The binding site on this anti-sigma factor antagonist from Bacillota posed a mixed chemical problem. Its largely helical surface exposed nonpolar side chains among polar, basic and acidic ones, so an antibody Fv had to cover hydrophobic patches while accommodating the charges beside them. All structures here were computed, and every effect on binding came from calculation rather than experiment.

Target sequence: MGFRKEIIEREGKPPIINLYGELDIYATQDFKNDSIELLKSSQDDLYLDFTNLDYIDSTGLGALISILKESQEIGKNIYLIEVNDRIRKLFKITQLEDMFKFIGEIDE

Starting Fv: VH: EVKLQQSGAELARPGTSVKLSCKASGYDYSFENFQWIKQRPGQGLEWIGAVLPLNNKARFSQKFKGKATLTADKSSSTAYMQLSSLSSEDSAVYFCARDGLRPNKYGIVGLVYWGQGTSVTVSA VL: DIVMTQSQKFMSTSIGDRVSITCKASQNIDDYLAWYQQKPGQSPKLLIYSASSRYTGVPDRFIGSESGTDFTLTISNMQSEDLADYFCQQYDDTPLAFGAGTKLELK

Co-folded model of the target and the binder:
Amino acid sequence: MGFRKEIIEREGKPPIINLYGELDIYATQDFKNDSIELLKSSQDDLYLDFTNLDYIDSTGLGALISILKESQEIGKNIYLIEVNDRIRKLFKITQLEDMFKFIGEIDE
Amino acid sequence: EVKLQQSGAELARPGTSVKLSCKASGYDYSFENFQWIKQRPGQGLEWIGAVLPLNNKARFSQKFKGKATLTADKSSSTAYMQLSSLSSEDSAVYFCARDGLRPNKYGIVGLVYWGQGTSVTVSA
Amino acid sequence: DIVMTQSQKFMSTSIGDRVSITCKASQNIDDYLAWYQQKPGQSPKLLIYSASSRYTGVPDRFIGSESGTDFTLTISNMQSEDLADYFCQQYDDTPLAFGAGTKLELK
Repeated sequence: MGFRKEIIEREGKPPIINLYGELDIYATQDFKNDSIELLKSSQDDLYLDFTNLDYIDSTGLGALISILKESQEIGKNIYLIEVNDRIRKLFKITQLEDMFKFIGEIDE
Repeated sequence: EVKLQQSGAELARPGTSVKLSCKASGYDYSFENFQWIKQRPGQGLEWIGAVLPLNNKARFSQKFKGKATLTADKSSSTAYMQLSSLSSEDSAVYFCARDGLRPNKYGIVGLVYWGQGTSVTVSA
Repeated sequence: DIVMTQSQKFMSTSIGDRVSITCKASQNIDDYLAWYQQKPGQSPKLLIYSASSRYTGVPDRFIGSESGTDFTLTISNMQSEDLADYFCQQYDDTPLAFGAGTKLELK
């Protein structure tokens, strides 16, 4: 598989999911389900770290939308970290950019 | 495969309104815009605007603000365009179209899916 | 707003010729440029995306290229079925914009 994720739970801080490779149809369902489960079980917001994510397609965007809807339903925020210019453009062209919170790095 | 089916031809009098529809079938994502394009007889293509079904947010070229209203119903996978205060300048074929996001490796491919067009004729 | 200029409204050509249709963007749009073919009574059909990538099923004779803000669609061996209108379109930013179109005609 061209996709891998790493969940970093931190005491007293929002959990982080590090994303690696290509988020496409083969990875999307597991990514979505794990992220929503983490949102529900955590006491905090969620960080998705795109530093090592090379690619995302429309199914990956759909997963992010589902995670966003869940976060809004339970009053939590989702932050997208280190999204590269190519992936950022996909959000802009689809008019999804203003629905997500983009940041450059996580503050301590 | 996405297919876009547009509503039938319209014959309207000046000063009235018409409402056009565009129904998507196949794989349909609520986060993909419905684009609307105007083409007058023997003329080029003009982008009118787009509506995002996810939040029903629309954007317009400046020329069409106040002329066109765009909405979408994600439960029926249908987009609507209402044209108001019709004049002879509004006589055209109107297309709906959508981006080809899903099947490509890079996520961005121009307007791949086009409806068949709806002819609007405004006559005195 | 980004303006796309196709300076030639009509181009006369012959079967078998090499034909080049040009399009100029009013600002840098990277490679977010598409070409469409439209025949009378039909919807436009995507030929080229990302300035130079052929969409699925498009014949190899259709070649897209770019130099700065200048974009070119070349048909290397013009066929009778290629007689149509051709439009460039930027999709770098909204509002989206089409060129005015270029109609290929037989000499």

Antibody residues carry HC (heavy chain) or LC (light chain) and were numbered sequentially along each chain; residues without a prefix belong to the target. Each mutant was built on, and compared with, the best design so far, called the parent.

## Mutant 1: HC N104G + G107I

In CDR-H3, HC Asn104 formed a backbone hydrogen bond with Tyr55, and HC Gly107 grazed Tyr55 and Leu90. When the replacements were modeled, the complex was stabilized, and the mutant became the parent.

HC Gly104 made a backbone hydrogen bond to Thr59 instead, while HC Ile107 found no consistent partner in this model. Elsewhere, LC Tyr91 gained contact with Ile93, and some HC contacts with Thr94 and Gln95 lapsed. Glycine's flexibility may have let the loop settle differently, but neither replacement could be credited alone.

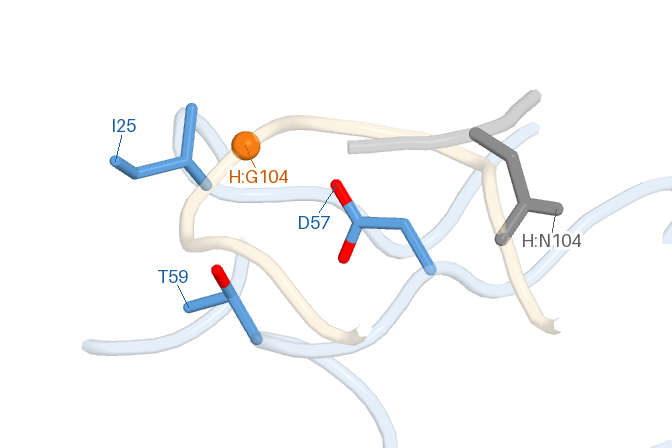
HC N104G near Ile25, Asp57 and Thr59, with the old binder overlaid on the new pose, the old side chain gray, the new residue orange and the target blue. In every panel, a dashed line is a polar contact in that particular model; the text goes by what most predictions agree on, which may be fewer bonds.

## Mutant 2: HC V109F + LC Y91W

HC Val109 in CDR-H3 had no regular contact with the target, and LC Tyr91 in CDR-L3 rested on Ile93. The mutant was predicted to come out ahead of the parent, and both replacements were kept.

HC Phe109 reached Lys89, Leu90 and Ile93, while LC Trp91 stayed on Ile93. Larger aromatic groups probably covered this nonpolar stretch of helix more fully. HC contacts with Gln95 also grew, although HC Arg59 lost a salt bridge to Asp98.

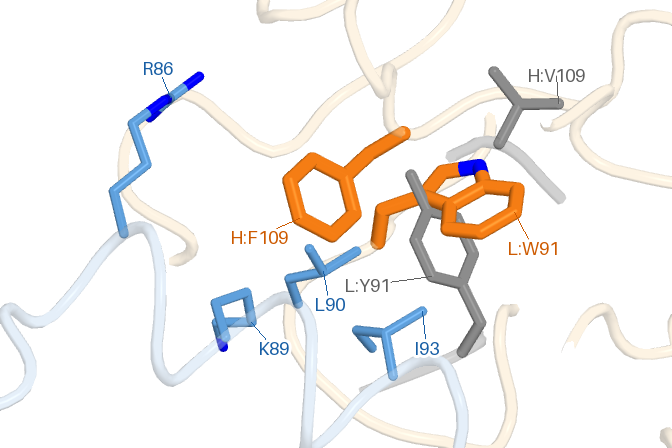
HC V109F + LC Y91W with Arg86, Lys89, Leu90 and Ile93.

## Mutant 3: HC G104S + LC D92Y

HC Gly104 lay loosely beside Ile25, Asp57 and Thr59, and LC Asp92 in CDR-L3 held Lys89 by a salt bridge and a backbone hydrogen bond. This variant was expected to lose affinity and was set aside.

LC Tyr92 kept the backbone bond but, being neutral, could not pair with the lysine's charge. HC Ser104 only brushed Asp57, and HC Ile107 lost a contact it had acquired with Ser58. Either the missing charge or a disturbed loop could have been responsible.

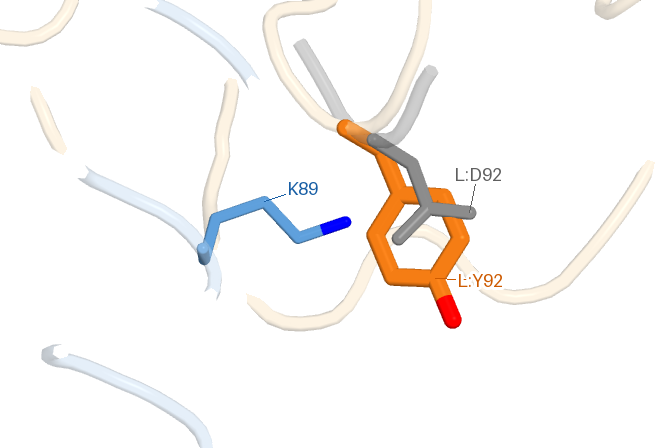
LC D92Y beside Lys89.

## Mutant 4: HC N33V + I107P

HC Asn33 in CDR-H1 hydrogen-bonded to Gln95 and the backbone of Thr94. HC Ile107 by now touched Asp57, Ser58 and Leu90 and made a backbone hydrogen bond to Tyr55. Modeling this pair destabilized the complex, so the parent stood.

HC Val33 lay against Thr94 and Gln95 without hydrogen bonds, and HC Pro107 retained only Leu90. The salt bridge from LC Asp93 to Lys92 also disappeared. Valine has no side-chain amide and proline no backbone NH, so lost polar bonding was a plausible cause.

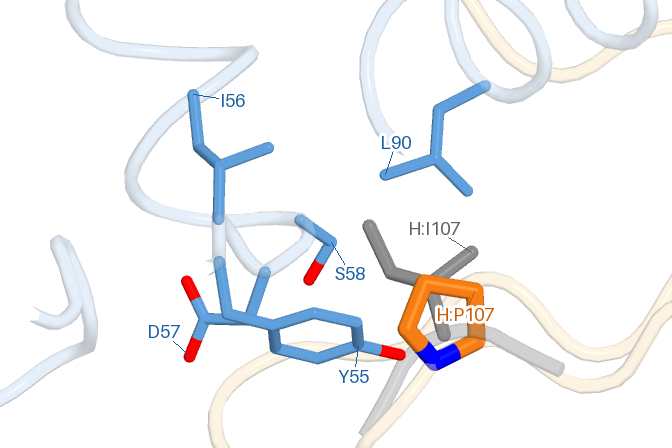
HC I107P with Tyr55, Ile56, Asp57, Ser58 and Leu90.

## Mutant 5: HC Y29W + F31M

In CDR-H1, HC Tyr29 met Ser58, and HC Phe31 covered Leu61, Gly62, Ile65 and Leu96. Calculation placed the mutant behind the parent, and it was dropped.

Both new side chains touched the same residues as before, so the contacts did not explain the result. A flat, rigid ring may fit over Gly62 better than flexible methionine does.

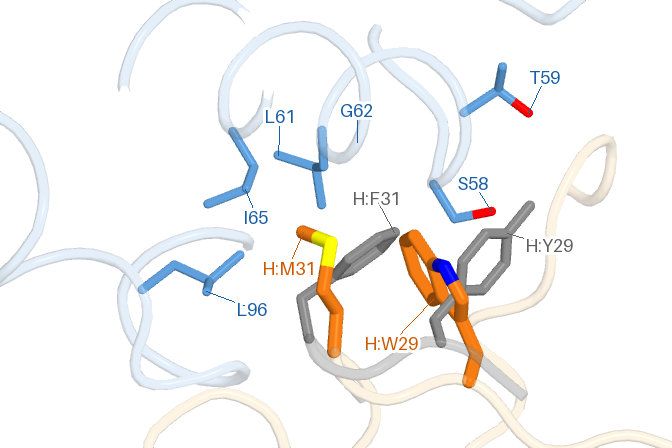
HC Y29W + F31M with Ser58, Thr59, Leu61, Gly62, Ile65 and Leu96.

## Mutant 6: HC Y29L + LC Y32N

HC Tyr29 leaned on Ser58, while LC Tyr32 in CDR-L1 lay along Arg86 and Lys89. Predicted affinity fell, and neither replacement was retained.

HC Leu29 had no lasting contact. LC Asn32 touched and hydrogen-bonded to Lys89 but no longer reached Arg86. The new bond apparently did not compensate for removing the aromatic rings, which can lie well against long basic side chains.

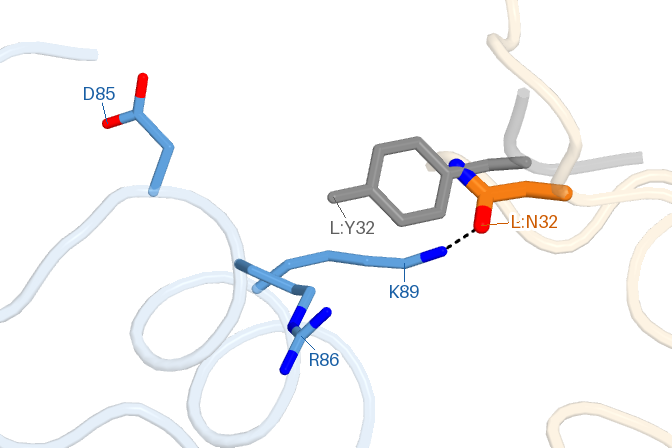
LC Y32N near Asp85, Arg86 and Lys89.

## Mutant 7: LC D31W + Y32M

LC Asp31 in CDR-L1 formed a salt bridge with Arg86, next to the contacts of LC Tyr32 with Arg86 and Lys89. With these replacements the modeled complex was less stable, and the parent was kept.

LC Trp31 did not engage the target, and LC Met32 merely skimmed Ile93. Lys89 also lost its contact with HC Phe109 and its backbone hydrogen bond from LC Asp92. Hydrophobic bulk seemed a poor substitute for an acid and a tyrosine at this basic patch.

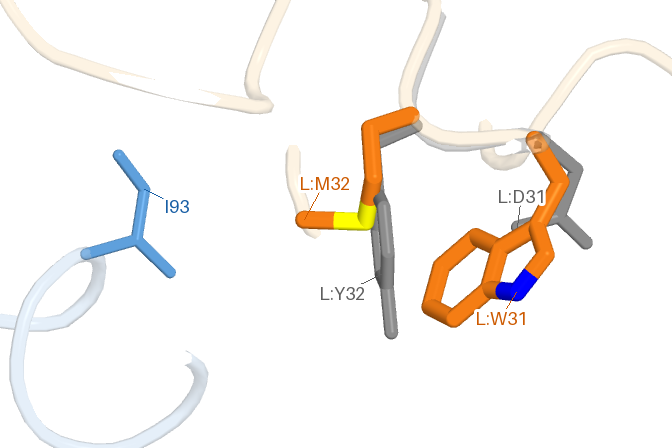
LC D31W + Y32M near Ile93, with the old binder overlaid on the new pose.

## Mutant 8: HC F31S + P103I

HC Phe31 occupied the patch formed by Leu61, Gly62, Ile65 and Leu96, whereas HC Pro103 in CDR-H3 sat at the fringe, near Ile25, Ser58 and Thr59. The mutant was predicted to fall far behind the parent and was discarded.

The Fv shifted on the target. HC Ser31 touched Ser58 and hydrogen-bonded to its backbone, leaving the hydrophobic patch, and HC Ile103 only grazed Tyr55. HC contacts with Thr94 and Met99 were lost. Removing the phenyl anchor was a likely cause, though losing proline's constraint may have contributed.

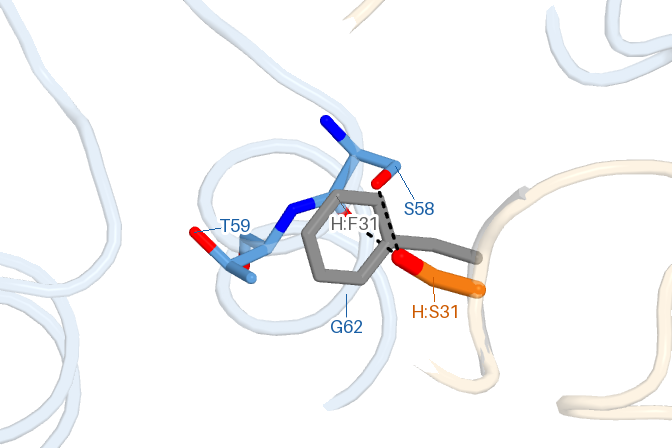
HC F31S near Ser58, Thr59 and Gly62, with the old binder overlaid on the new pose.

## Mutant 9: HC A58T + Y106R

HC Ala58 in CDR-H2 was marginally in contact with Gln95, and HC Tyr106 in CDR-H3 met Tyr55 through packing and a backbone hydrogen bond. This variant was expected to gain affinity and became the parent.

HC Thr58 remained peripheral, but neighboring HC Lys57 gained packing and a backbone hydrogen bond with Gln95. HC Arg106 lay against Tyr55 without the former bond. Arginine suits an aromatic face, and CDR-H2 may have been better seated, but the effects were not separated.

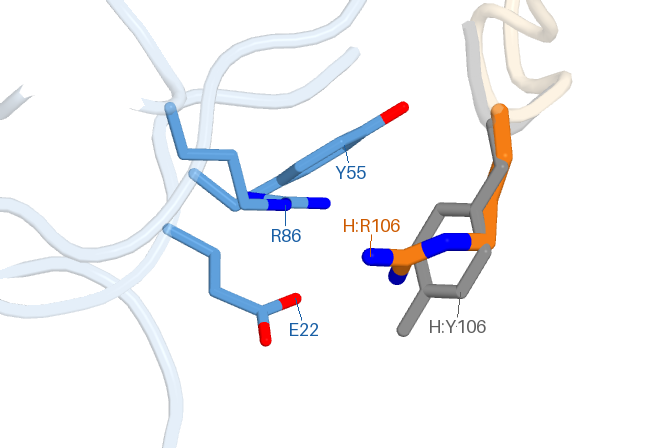
HC Y106R with Glu22, Tyr55 and Arg86.

## Mutant 10: HC L101I + LC D92E

HC Leu101 in CDR-H3 touched Ser58, and LC Asp92 paired with Lys89. When these conservative replacements were modeled, the complex was destabilized, and they were not kept.

HC Ile101 still met Ser58, and LC Glu92 preserved both the salt bridge and the backbone bond. The contacts offered no explanation, although altered branching or a longer acid might have fitted less well.

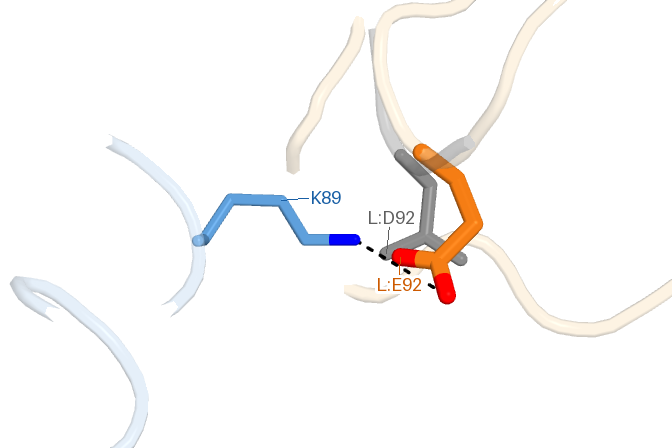
LC D92E beside Lys89.

## Mutant 11: HC G104S + LC W91Y

HC Gly104 hovered near Ile25, Asp57, Ser58 and Thr59, and LC Trp91 covered Ile93. The mutant came out far behind in the prediction, leaving the parent unchanged.

HC Ser104 met Ile25, and LC Tyr91 still touched Ile93, but HC Lys57 and HC Arg59 lost their hold on Gln95. Both mutants containing HC Ser104 had fared worse, consistent with a preference for glycine there. The smaller ring at LC position 91 may also have mattered.

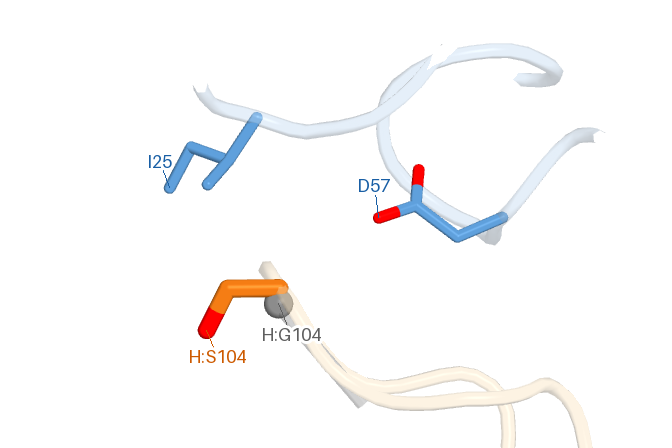
HC G104S near Ile25 and Asp57.

## Mutant 12: HC L54I + R102P

HC Leu54 in CDR-H2 spanned Ile65 and Met99, and HC Arg102 in CDR-H3 made a backbone hydrogen bond to Ser58. The variant was predicted to bind more weakly and was abandoned.

HC Ile54 kept Met99 but lost Ile65. HC Pro102 preserved the bond to Ser58, and HC Leu101 added another. Poorer coverage of Ile65 was the visible cost, though an effect of proline could not be excluded.

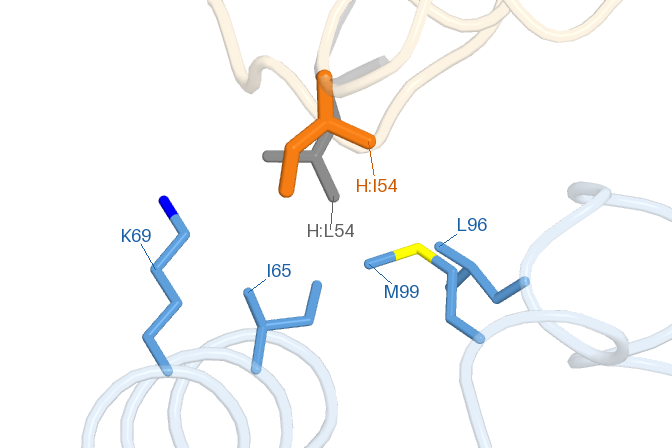
HC L54I with Ile65, Lys69, Leu96 and Met99.

## Mutant 13: HC K57D + D99P

HC Lys57 in CDR-H2 lay against Gln95, bonded to it through the backbone and formed a salt bridge with Asp98. HC Asp99 in CDR-H3 made no sustained contact. The modeled complex was stabilized, and both replacements were carried forward.

HC Asp57 kept the backbone bond and added a side-chain hydrogen bond to Gln95, while HC Arg59 took over the pairing with Asp98. HC Asn33 switched from the backbone of Thr94 to that of Ile93. HC Pro99 remained out of contact, so any benefit from it was presumably indirect, perhaps through stiffening the loop.

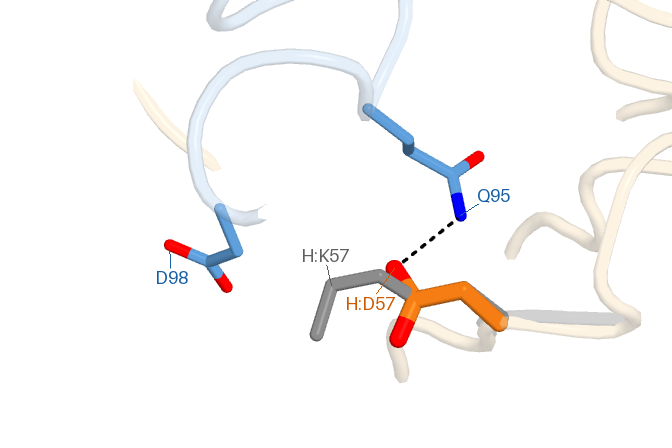
HC K57D with Gln95 and Asp98.

## Mutant 14: HC L52H + L54M

In CDR-H2, HC Leu52 abutted Gln95, and HC Leu54 bridged Ile65 and Met99. The mutant was predicted to trail the parent by a wide margin and was not pursued.

HC His52 extended to Leu96 and Met99, and HC Met54 kept the leucine's partners. However, HC Asp57 lost its side-chain bond to Gln95 and sat near the like charge of Asp98. Hydrogen bonds to Ile93 and Tyr55 also lapsed, although HC Lys105 gained backbone bonding to Ser58. The ring may have displaced the polar network.

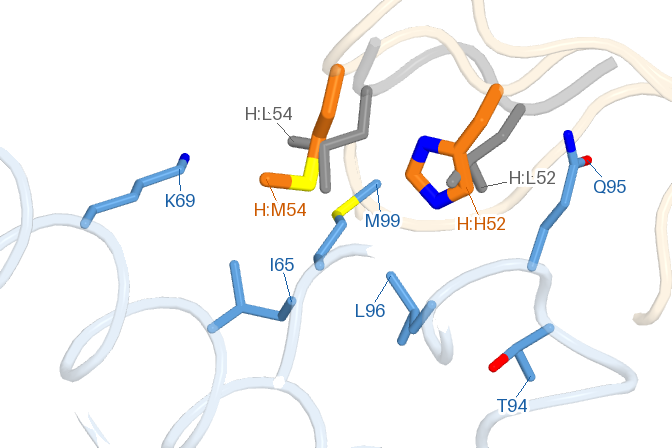
HC L52H + L54M with Ile65, Lys69, Thr94, Gln95, Leu96 and Met99.

## Mutant 15: HC L52F + R59Q

HC Leu52 and HC Arg59, both in CDR-H2, flanked Gln95, with the arginine also paired to Asp98. A large loss of affinity was predicted, and the parent remained.

HC Phe52 also reached Leu96 and Met99, but HC Leu54 lost Met99. HC Gln59 touched Gln95 without the salt bridge, and HC Asp57 again lost its side-chain bond and lay close to Asp98. The recurrence suggested that rings at HC position 52 crowded this region, with the missing positive charge possibly adding to the repulsion.

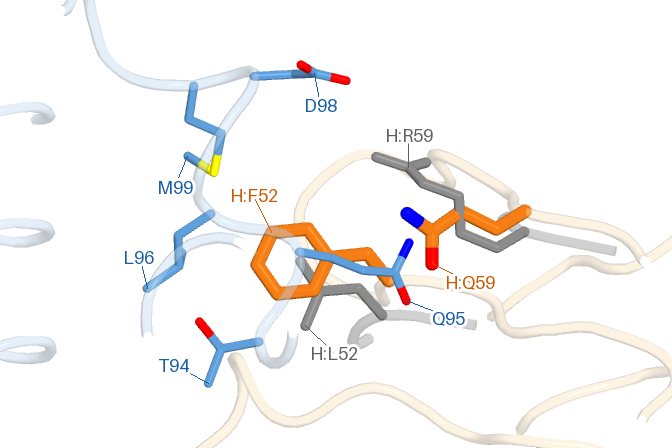
HC L52F + R59Q with Thr94, Gln95, Leu96, Asp98 and Met99.

## The resulting design

Mutant 13 was the best overall, with a confidently modeled interface and predicted binding far better than that of the starting Fv. It carried HC K57D + A58T + D99P + N104G + Y106R + G107I + V109F and LC Y91W. In its model, HC Arg106 also formed a salt bridge with Glu22.

Final Fv: VH: EVKLQQSGAELARPGTSVKLSCKASGYDYSFENFQWIKQRPGQGLEWIGAVLPLNNDTRFSQKFKGKATLTADKSSSTAYMQLSSLSSEDSAVYFCARPGLRPGKRIIFGLVYWGQGTSVTVSA VL: DIVMTQSQKFMSTSIGDRVSITCKASQNIDDYLAWYQQKPGQSPKLLIYSASSRYTGVPDRFIGSESGTDFTLTISNMQSEDLADYFCQQWDDTPLAFGAGTKLELK

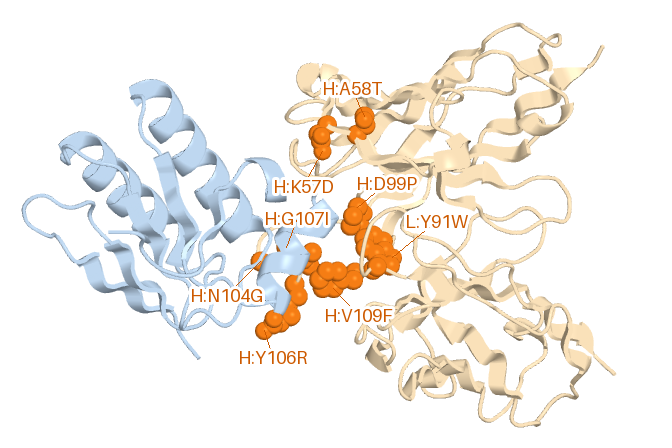
The final complex, with the target pale blue, the Fv pale orange and side chains that differ from the start as orange spheres.

Because replacements came in pairs, preferences at single positions remained inferences. The predictions favored large nonpolar side chains on the exposed helices: HC Phe31 and HC Leu54 around Gly62, Ile65 and Met99, and HC Ile107, HC Phe109 and LC Trp91 across Leu90 and Ile93. Along the basic edge, they favored LC Asp31, LC Asp92 and LC Asp93 opposite Arg86, Lys89 and Lys92, respectively, with aromatic LC Tyr32 alongside. Gln95 was best served by hydrogen bonds from HC Asn33 and HC Asp57, with HC Leu52 beside it and HC Arg59 countering Asp98. HC Tyr29 suited Ser58, and HC Arg106 suited Tyr55 and Glu22.

The predictions disfavored designs that removed aromatic anchors, stripped the acids facing the basic edge, put serine at HC position 104 or proline at HC position 107, or introduced a ring at HC position 52. Added contacts did not improve predicted binding when the polar network around Gln95 was disrupted.